Mutating a minibinder against an MBL fold metallo-hydrolase

The target is an MBL fold metallo-hydrolase from Candidatus Diapherotrites.

Target sequence: MKIQFVWHSFFKVSFSNVSFLLDPFLEVPAGECSVRLNMRCPAEMGKINKVDFICVSNEHFDHFDRKFVELIAARDNAMVVAHESVLNELKIPSSLKHAVKVGENFILRGVNISVKGAHYPNSFYPLGFCFSKDGESLFFAGNTALMDSFSEIKSDVAILPIGGSSTMDVIDAVRATKTMKPKFVIPMHYNSFEQIAVDPNDFKSRIEKSILKTVPVILKPGQVFRTP

Starting binder: MSERFPSAEEVFERLASMNSEEAARLLRRVLRSRGGERLSQELLELFKEHYEAGRVNEELFKAFIHFNRNYSPYVFFGPAYLRRRR

All structures and binding changes here are computed predictions, unconfirmed by measurement.

Candidate 1. On this prediction, R28->Y, L44->A and R83->K would make binding much weaker than in the starting binder, the initial reference. Tyrosine cannot keep R28's salt bridge to target E32, and alanine no longer reaches target N122 and F124 from helix 3. Either loss could matter, and the binder shifts. Position 83 makes no lasting contact.

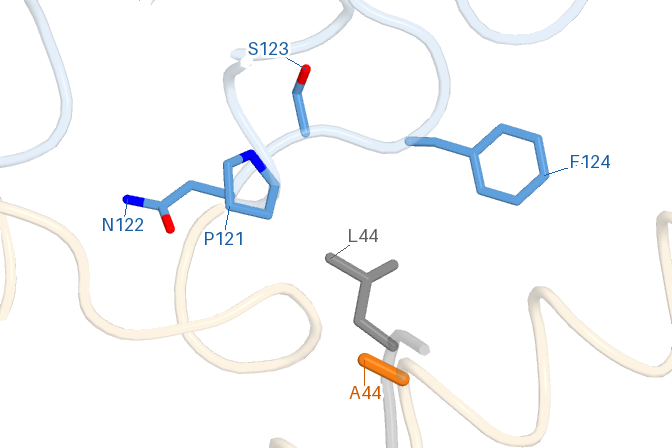
L44->A near target N122 and F124, with the old side chain gray, the new orange and target residues blue. Throughout, dashed lines are the polar contacts of just the one model drawn; a bond that most other predictions lack is treated as absent in the text.

Candidate 2. N68->K, F76->Y and R84->Q, when placed in the reference, shift predicted binding very unfavorably. In helix 4, N68 hydrogen-bonds to target E59, H60 and the N122 backbone. Lysine keeps only the backbone bond, suggesting that its length suits this site poorly despite the nearby acid. Y76 loses a faint contact with target C33, and position 84 stays unengaged.

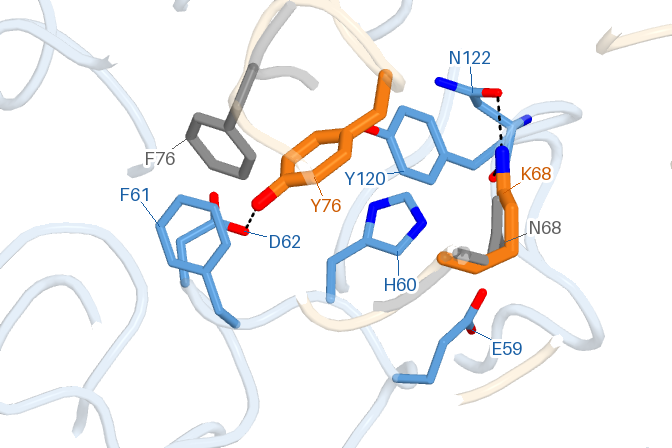
F76->Y and N68->K with target E59, H60 and N122, the old binder overlaid on the new pose.

Candidate 3. If the binder is given Y51->L, I65->T and F76->R, it is predicted to bind much worse. No reliable arrangement emerges, so only the old contacts offer clues. Leucine lacks the hydroxyl with which Y51, in helix 3, can bond to target E84. Threonine offers less nonpolar surface than I65, which lies against target E59, S85, E89 and F124.

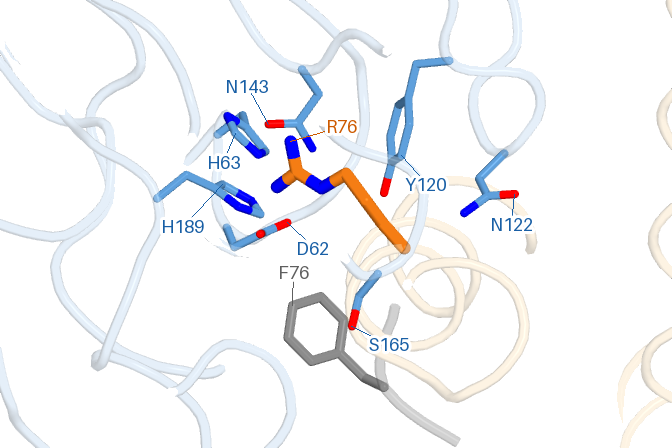
F76->R near target D62, Y120 and H189, overlaid on the earlier design's pose.

Candidate 4. If the binder undergoes H66->F, R69->E and R84->H, its complex is expected to form far less readily. Its placement is again uncertain. R69, in helix 4, had rested along target E59, H60, F61 and F64, and a glutamate there might be repelled by E59. H66 had only grazed target E89.

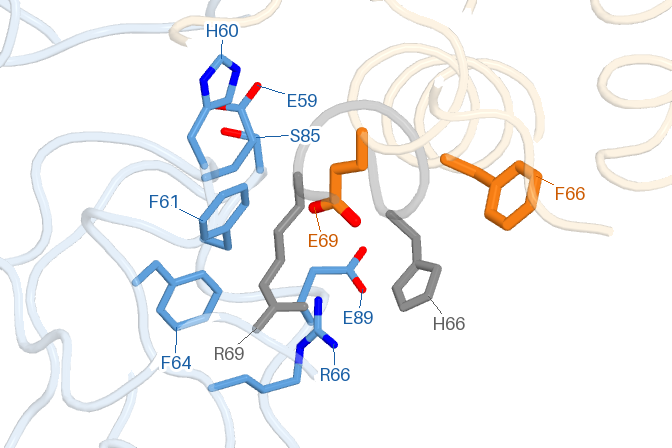
R69->E and H66->F with target E59, F61, R66 and E89.

Candidate 5. It seems from the model that the L44->F, Y71->F variant binds less strongly than the reference. F44 keeps target F124 but exchanges N122 for S123, while F71, in the binder's loop, gains contact with target E32. These contacts do not readily explain the decline.

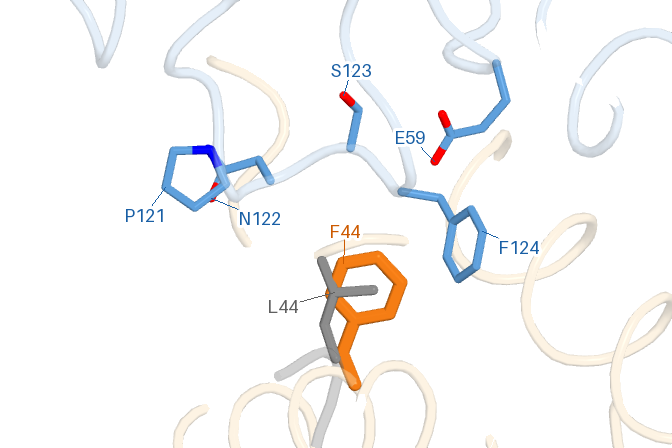
L44->F beside target N122, S123 and F124.

Candidate 6. Upon S40->Y, F61->L and N70->H, the modelled complex forms far more readily. In helix 4, the smaller L61 keeps target S85 and F124 and adds E84. H70 hydrogen-bonds to target E32, where asparagine had only brushed P29 and F61. Both changes may help, whereas Y40 makes no lasting contact. All three mutations enter the new reference.

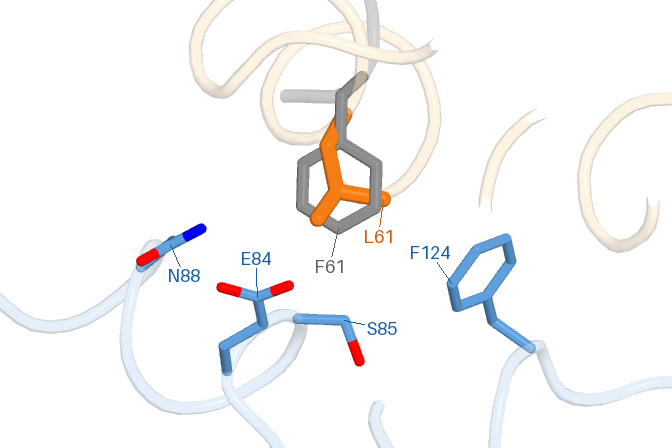
F61->L among target E84, S85 and F124.

Candidate 7. On this prediction, L61->H and S72->Q would make binding weaker. The more polar histidine keeps target S85 but loses E84 and F124, suggesting that a nonpolar side chain fits better. Position 72 touches target H60 either way. The binder shifts, and its Y51 loses a hydrogen bond to target H83.

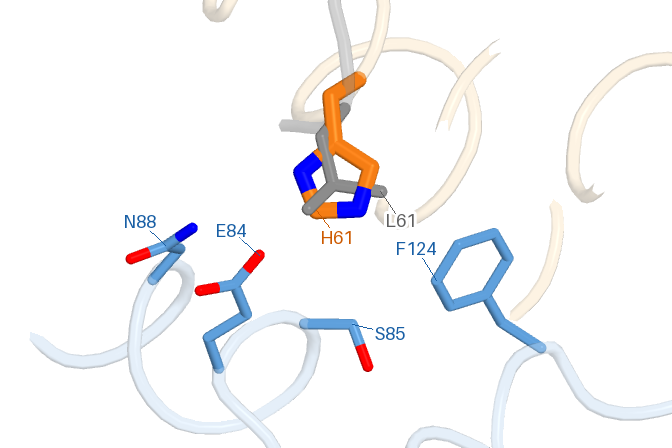
L61->H near target E84, S85 and F124.

Candidate 8. E45->A, K48->E and K62->R, when placed in the reference, shift computed binding unfavorably. In helix 3, K48 donates hydrogen bonds to the backbone of target P121 and S123. Glutamate cannot, though it still touches F124. Positions 45 and 62 had only marginal contacts. The binder moves, and a new salt bridge from its E52 to target K101 apparently fails to compensate.

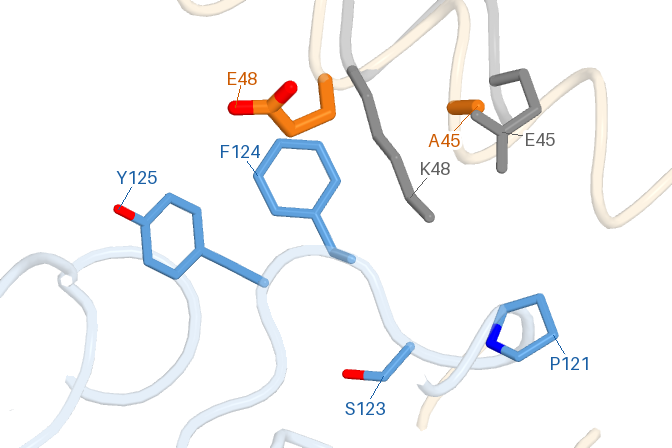
K48->E and E45->A beside target P121, S123 and F124.

Candidate 9. If the binder is given L44->I and F77->P, it is predicted to bind better. I44 keeps target N122 but releases F124. As the binder shifts, its Q41 meets target P121 and hydrogen-bonds to N122, while its K48 loses the bonds to the target backbone. P77 makes no lasting contact but may stiffen the loop. Neither mutation can be credited alone, and both join the reference.

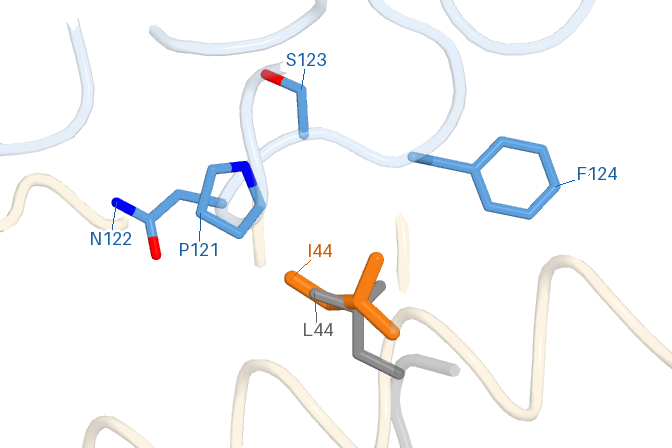
L44->I beside target P121, N122 and F124.

Candidate 10. If the binder undergoes K48->Y and V75->E, its complex is predicted to form far less readily. Y48 still touches target F124. In the loop, V75 had nestled against target C33, V35 and F193, and glutamate abandons them as the binder shifts. Placing a charge on this hydrophobic patch is probably costly.

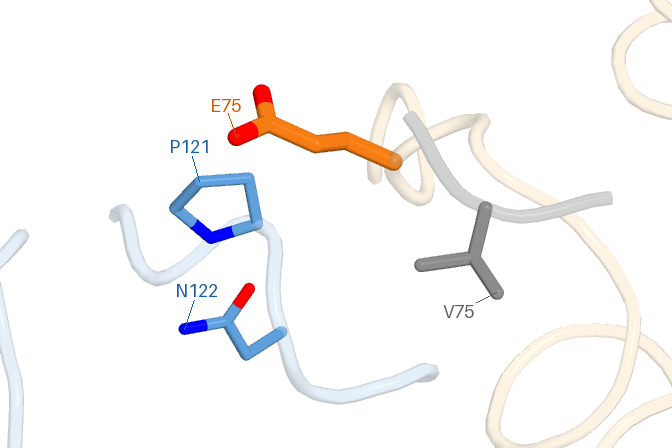
V75->E with target P121 and N122, the old binder overlaid on the new pose.

Candidate 11. It seems that the K62->R, N68->K variant is modelled to bind much less strongly than the reference. It has no dependable placement. K62 had only skimmed target N88 and E89, whereas N68 bonded to target E59, H60 and N122. The parallel with candidate 2 points toward the loss of asparagine.

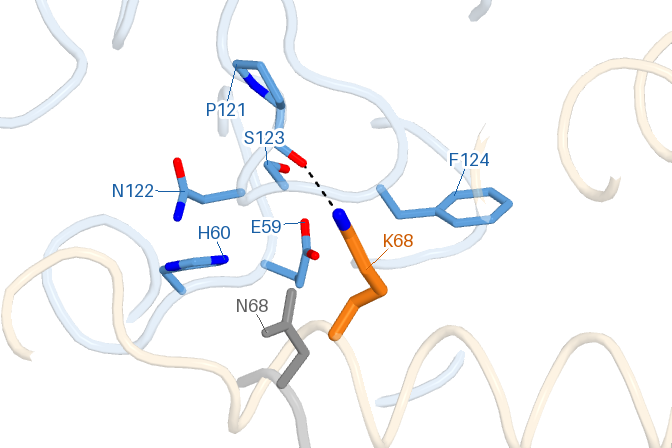
N68->K near target E59, H60 and N122.

Candidate 12. Upon I65->R and R69->W, the computed complex forms far less readily. R65 retains only target E89 from isoleucine's contacts, losing E59, S85 and F124. W69 keeps a backbone bond to target F61 and reaches P29, but gives up arginine's salt bridge to target E89. The binder also shifts, drawing its Y51 away from target H83 and Y125.

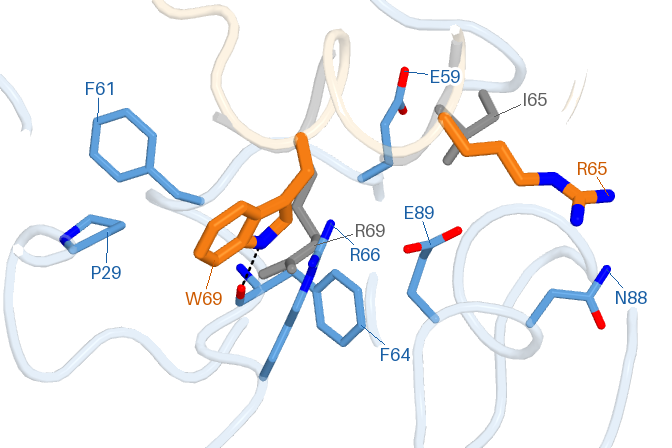
R69->W and I65->R among target E59, F61 and E89.

Candidate 13. On this prediction, Y51->K and I65->M would make binding much weaker. Y51 hydrogen-bonds to target H83 and E84 and lays its ring against F124 and Y125. Lysine merely grazes E84, so opposite charge seems a poor substitute for that fit. M65 keeps target E59 and F124 but loses S85 and E89.

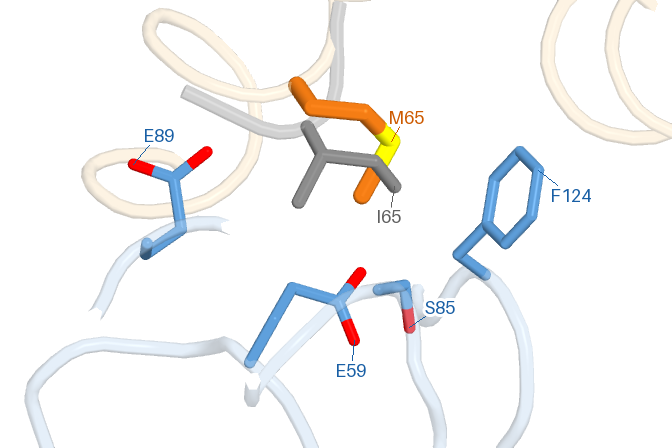
I65->M with target E59, S85, E89 and F124.

Candidate 14. K48->E, I65->V and N68->A, when placed in the reference, shift predicted binding very unfavorably. The model cannot place this binder reliably. Valine shortens the side chain facing target S85 and F124, and alanine removes the amide that bonded to target E59 and N122. Their effects cannot be separated from the charge reversal at 48.

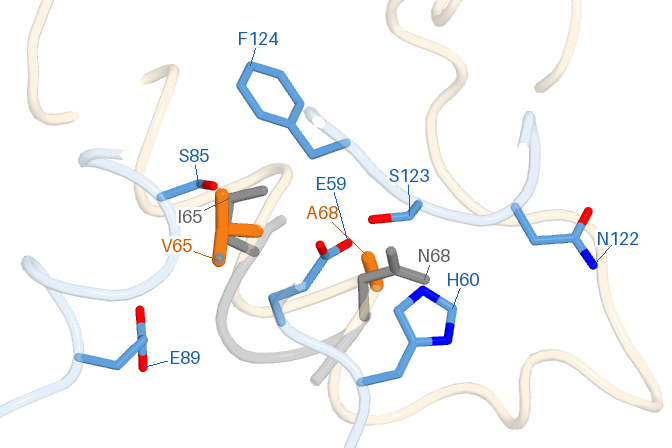
I65->V and N68->A near target E59, S85, N122 and F124.

Candidate 15. If the binder is given I44->L, F47->L and E58->S, it is expected to bind worse. L44 regains target F124 and L47 still touches it, while position 58 stays unengaged. Losing the aromatic ring at 47 may matter, as may a shift that breaks the hydrogen bond from binder H66 to target E89.

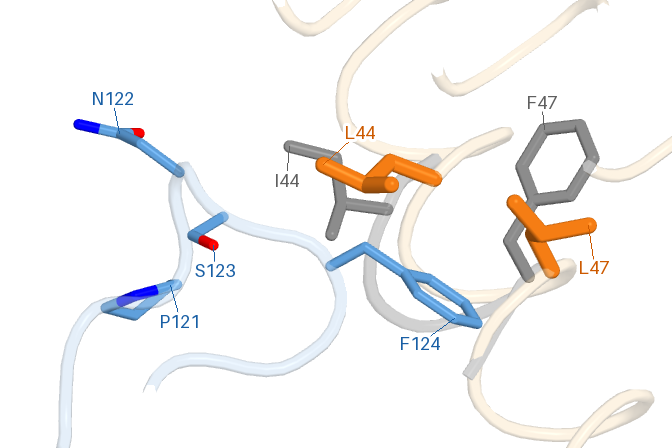
I44->L and F47->L beside target N122 and F124.

Candidate 16. If the binder undergoes H70->Y and Y74->I, its complex is expected to form about as readily. Y70 settles against target P29, E32 and F61, which H70 now only brushes. In the loop, I74 keeps target F193 but trades tyrosine's contacts with S165, H189, Q195 and I196 for F61 and D62. Gains and losses may cancel as the binder shifts. The reference is unchanged.

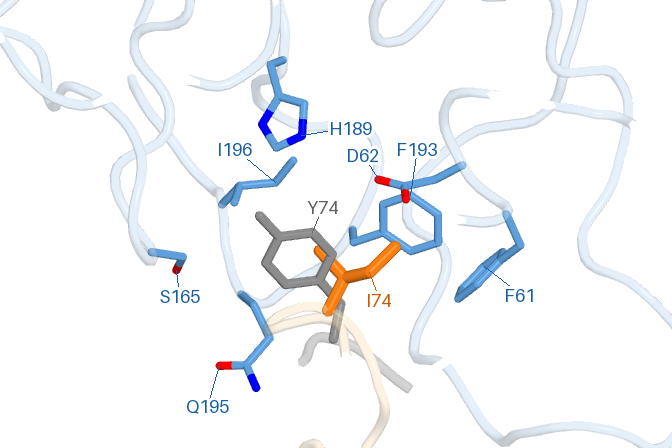
Y74->I among target F61, D62, H189 and F193.

Candidate 17. It seems from the prediction that the L61->V, K62->H variant binds less strongly than the reference. Valine appears too short to reach target F124, and binder F47 loses that contact too. H62 gains a hydrogen bond to target E89, apparently without making up the difference.

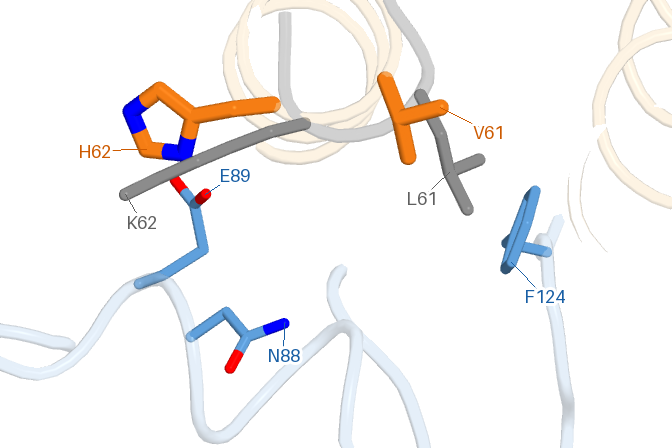
K62->H and L61->V near target N88, E89 and F124.

Candidate 18. Upon K62->E and R85->Q, the modelled complex forms about as readily. Like lysine, E62 only skims target N88 and E89, which may explain why reversing the charge is tolerated. Position 85, in helix 5, makes no lasting contact. Neither mutation is kept.

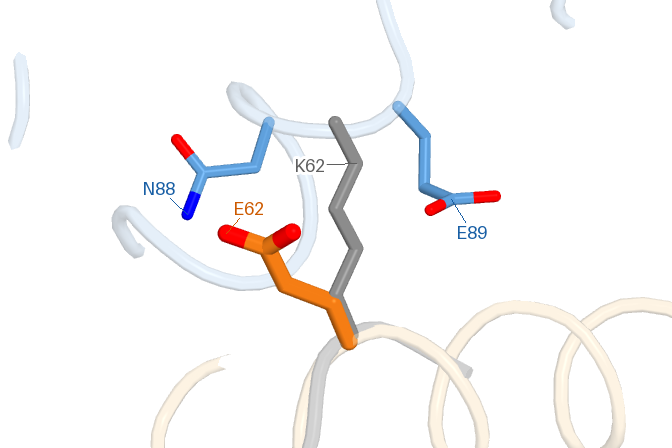
K62->E beside target N88 and E89.

The best design is candidate 9, which carries S40->Y, L44->I, F61->L, N70->H and F77->P and is predicted to bind far better than the starting binder.

Final binder: MSERFPSAEEVFERLASMNSEEAARLLRRVLRSRGGERLYQELIELFKEHYEAGRVNEELLKAFIHFNRHYSPYVFPGPAYLRRRR

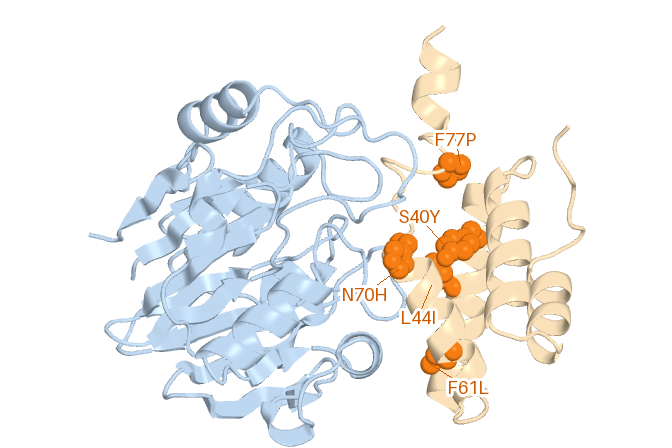
The whole final complex, with the target pale blue, the binder pale orange and side chains that differ from the start as orange spheres.

Because every candidate combines mutations, preferences at single positions remain inferences. The predictions favor surrounding target F124 with nonpolar side chains: phenylalanine at binder position 47, leucine at 61 and isoleucine at 65, with another isoleucine at 44 against target N122. They favor tyrosine at 51 to combine ring contacts with hydrogen bonds to target H83 and E84, asparagine at 68 to bridge target E59 and N122, and arginine at 69 to pair with target E89. In the loop, they favor a nonpolar residue such as valine at 75 against target C33, V35 and F193.

Binder positions 62, 70 and 74 appear more permissive. The predictions argue against replacing Y51, I65, N68 or R69, shortening 44 or 61 further, introducing glutamate at 48 or 75, and substituting a positive residue for a well-fitted neutral one simply because a target acid lies nearby.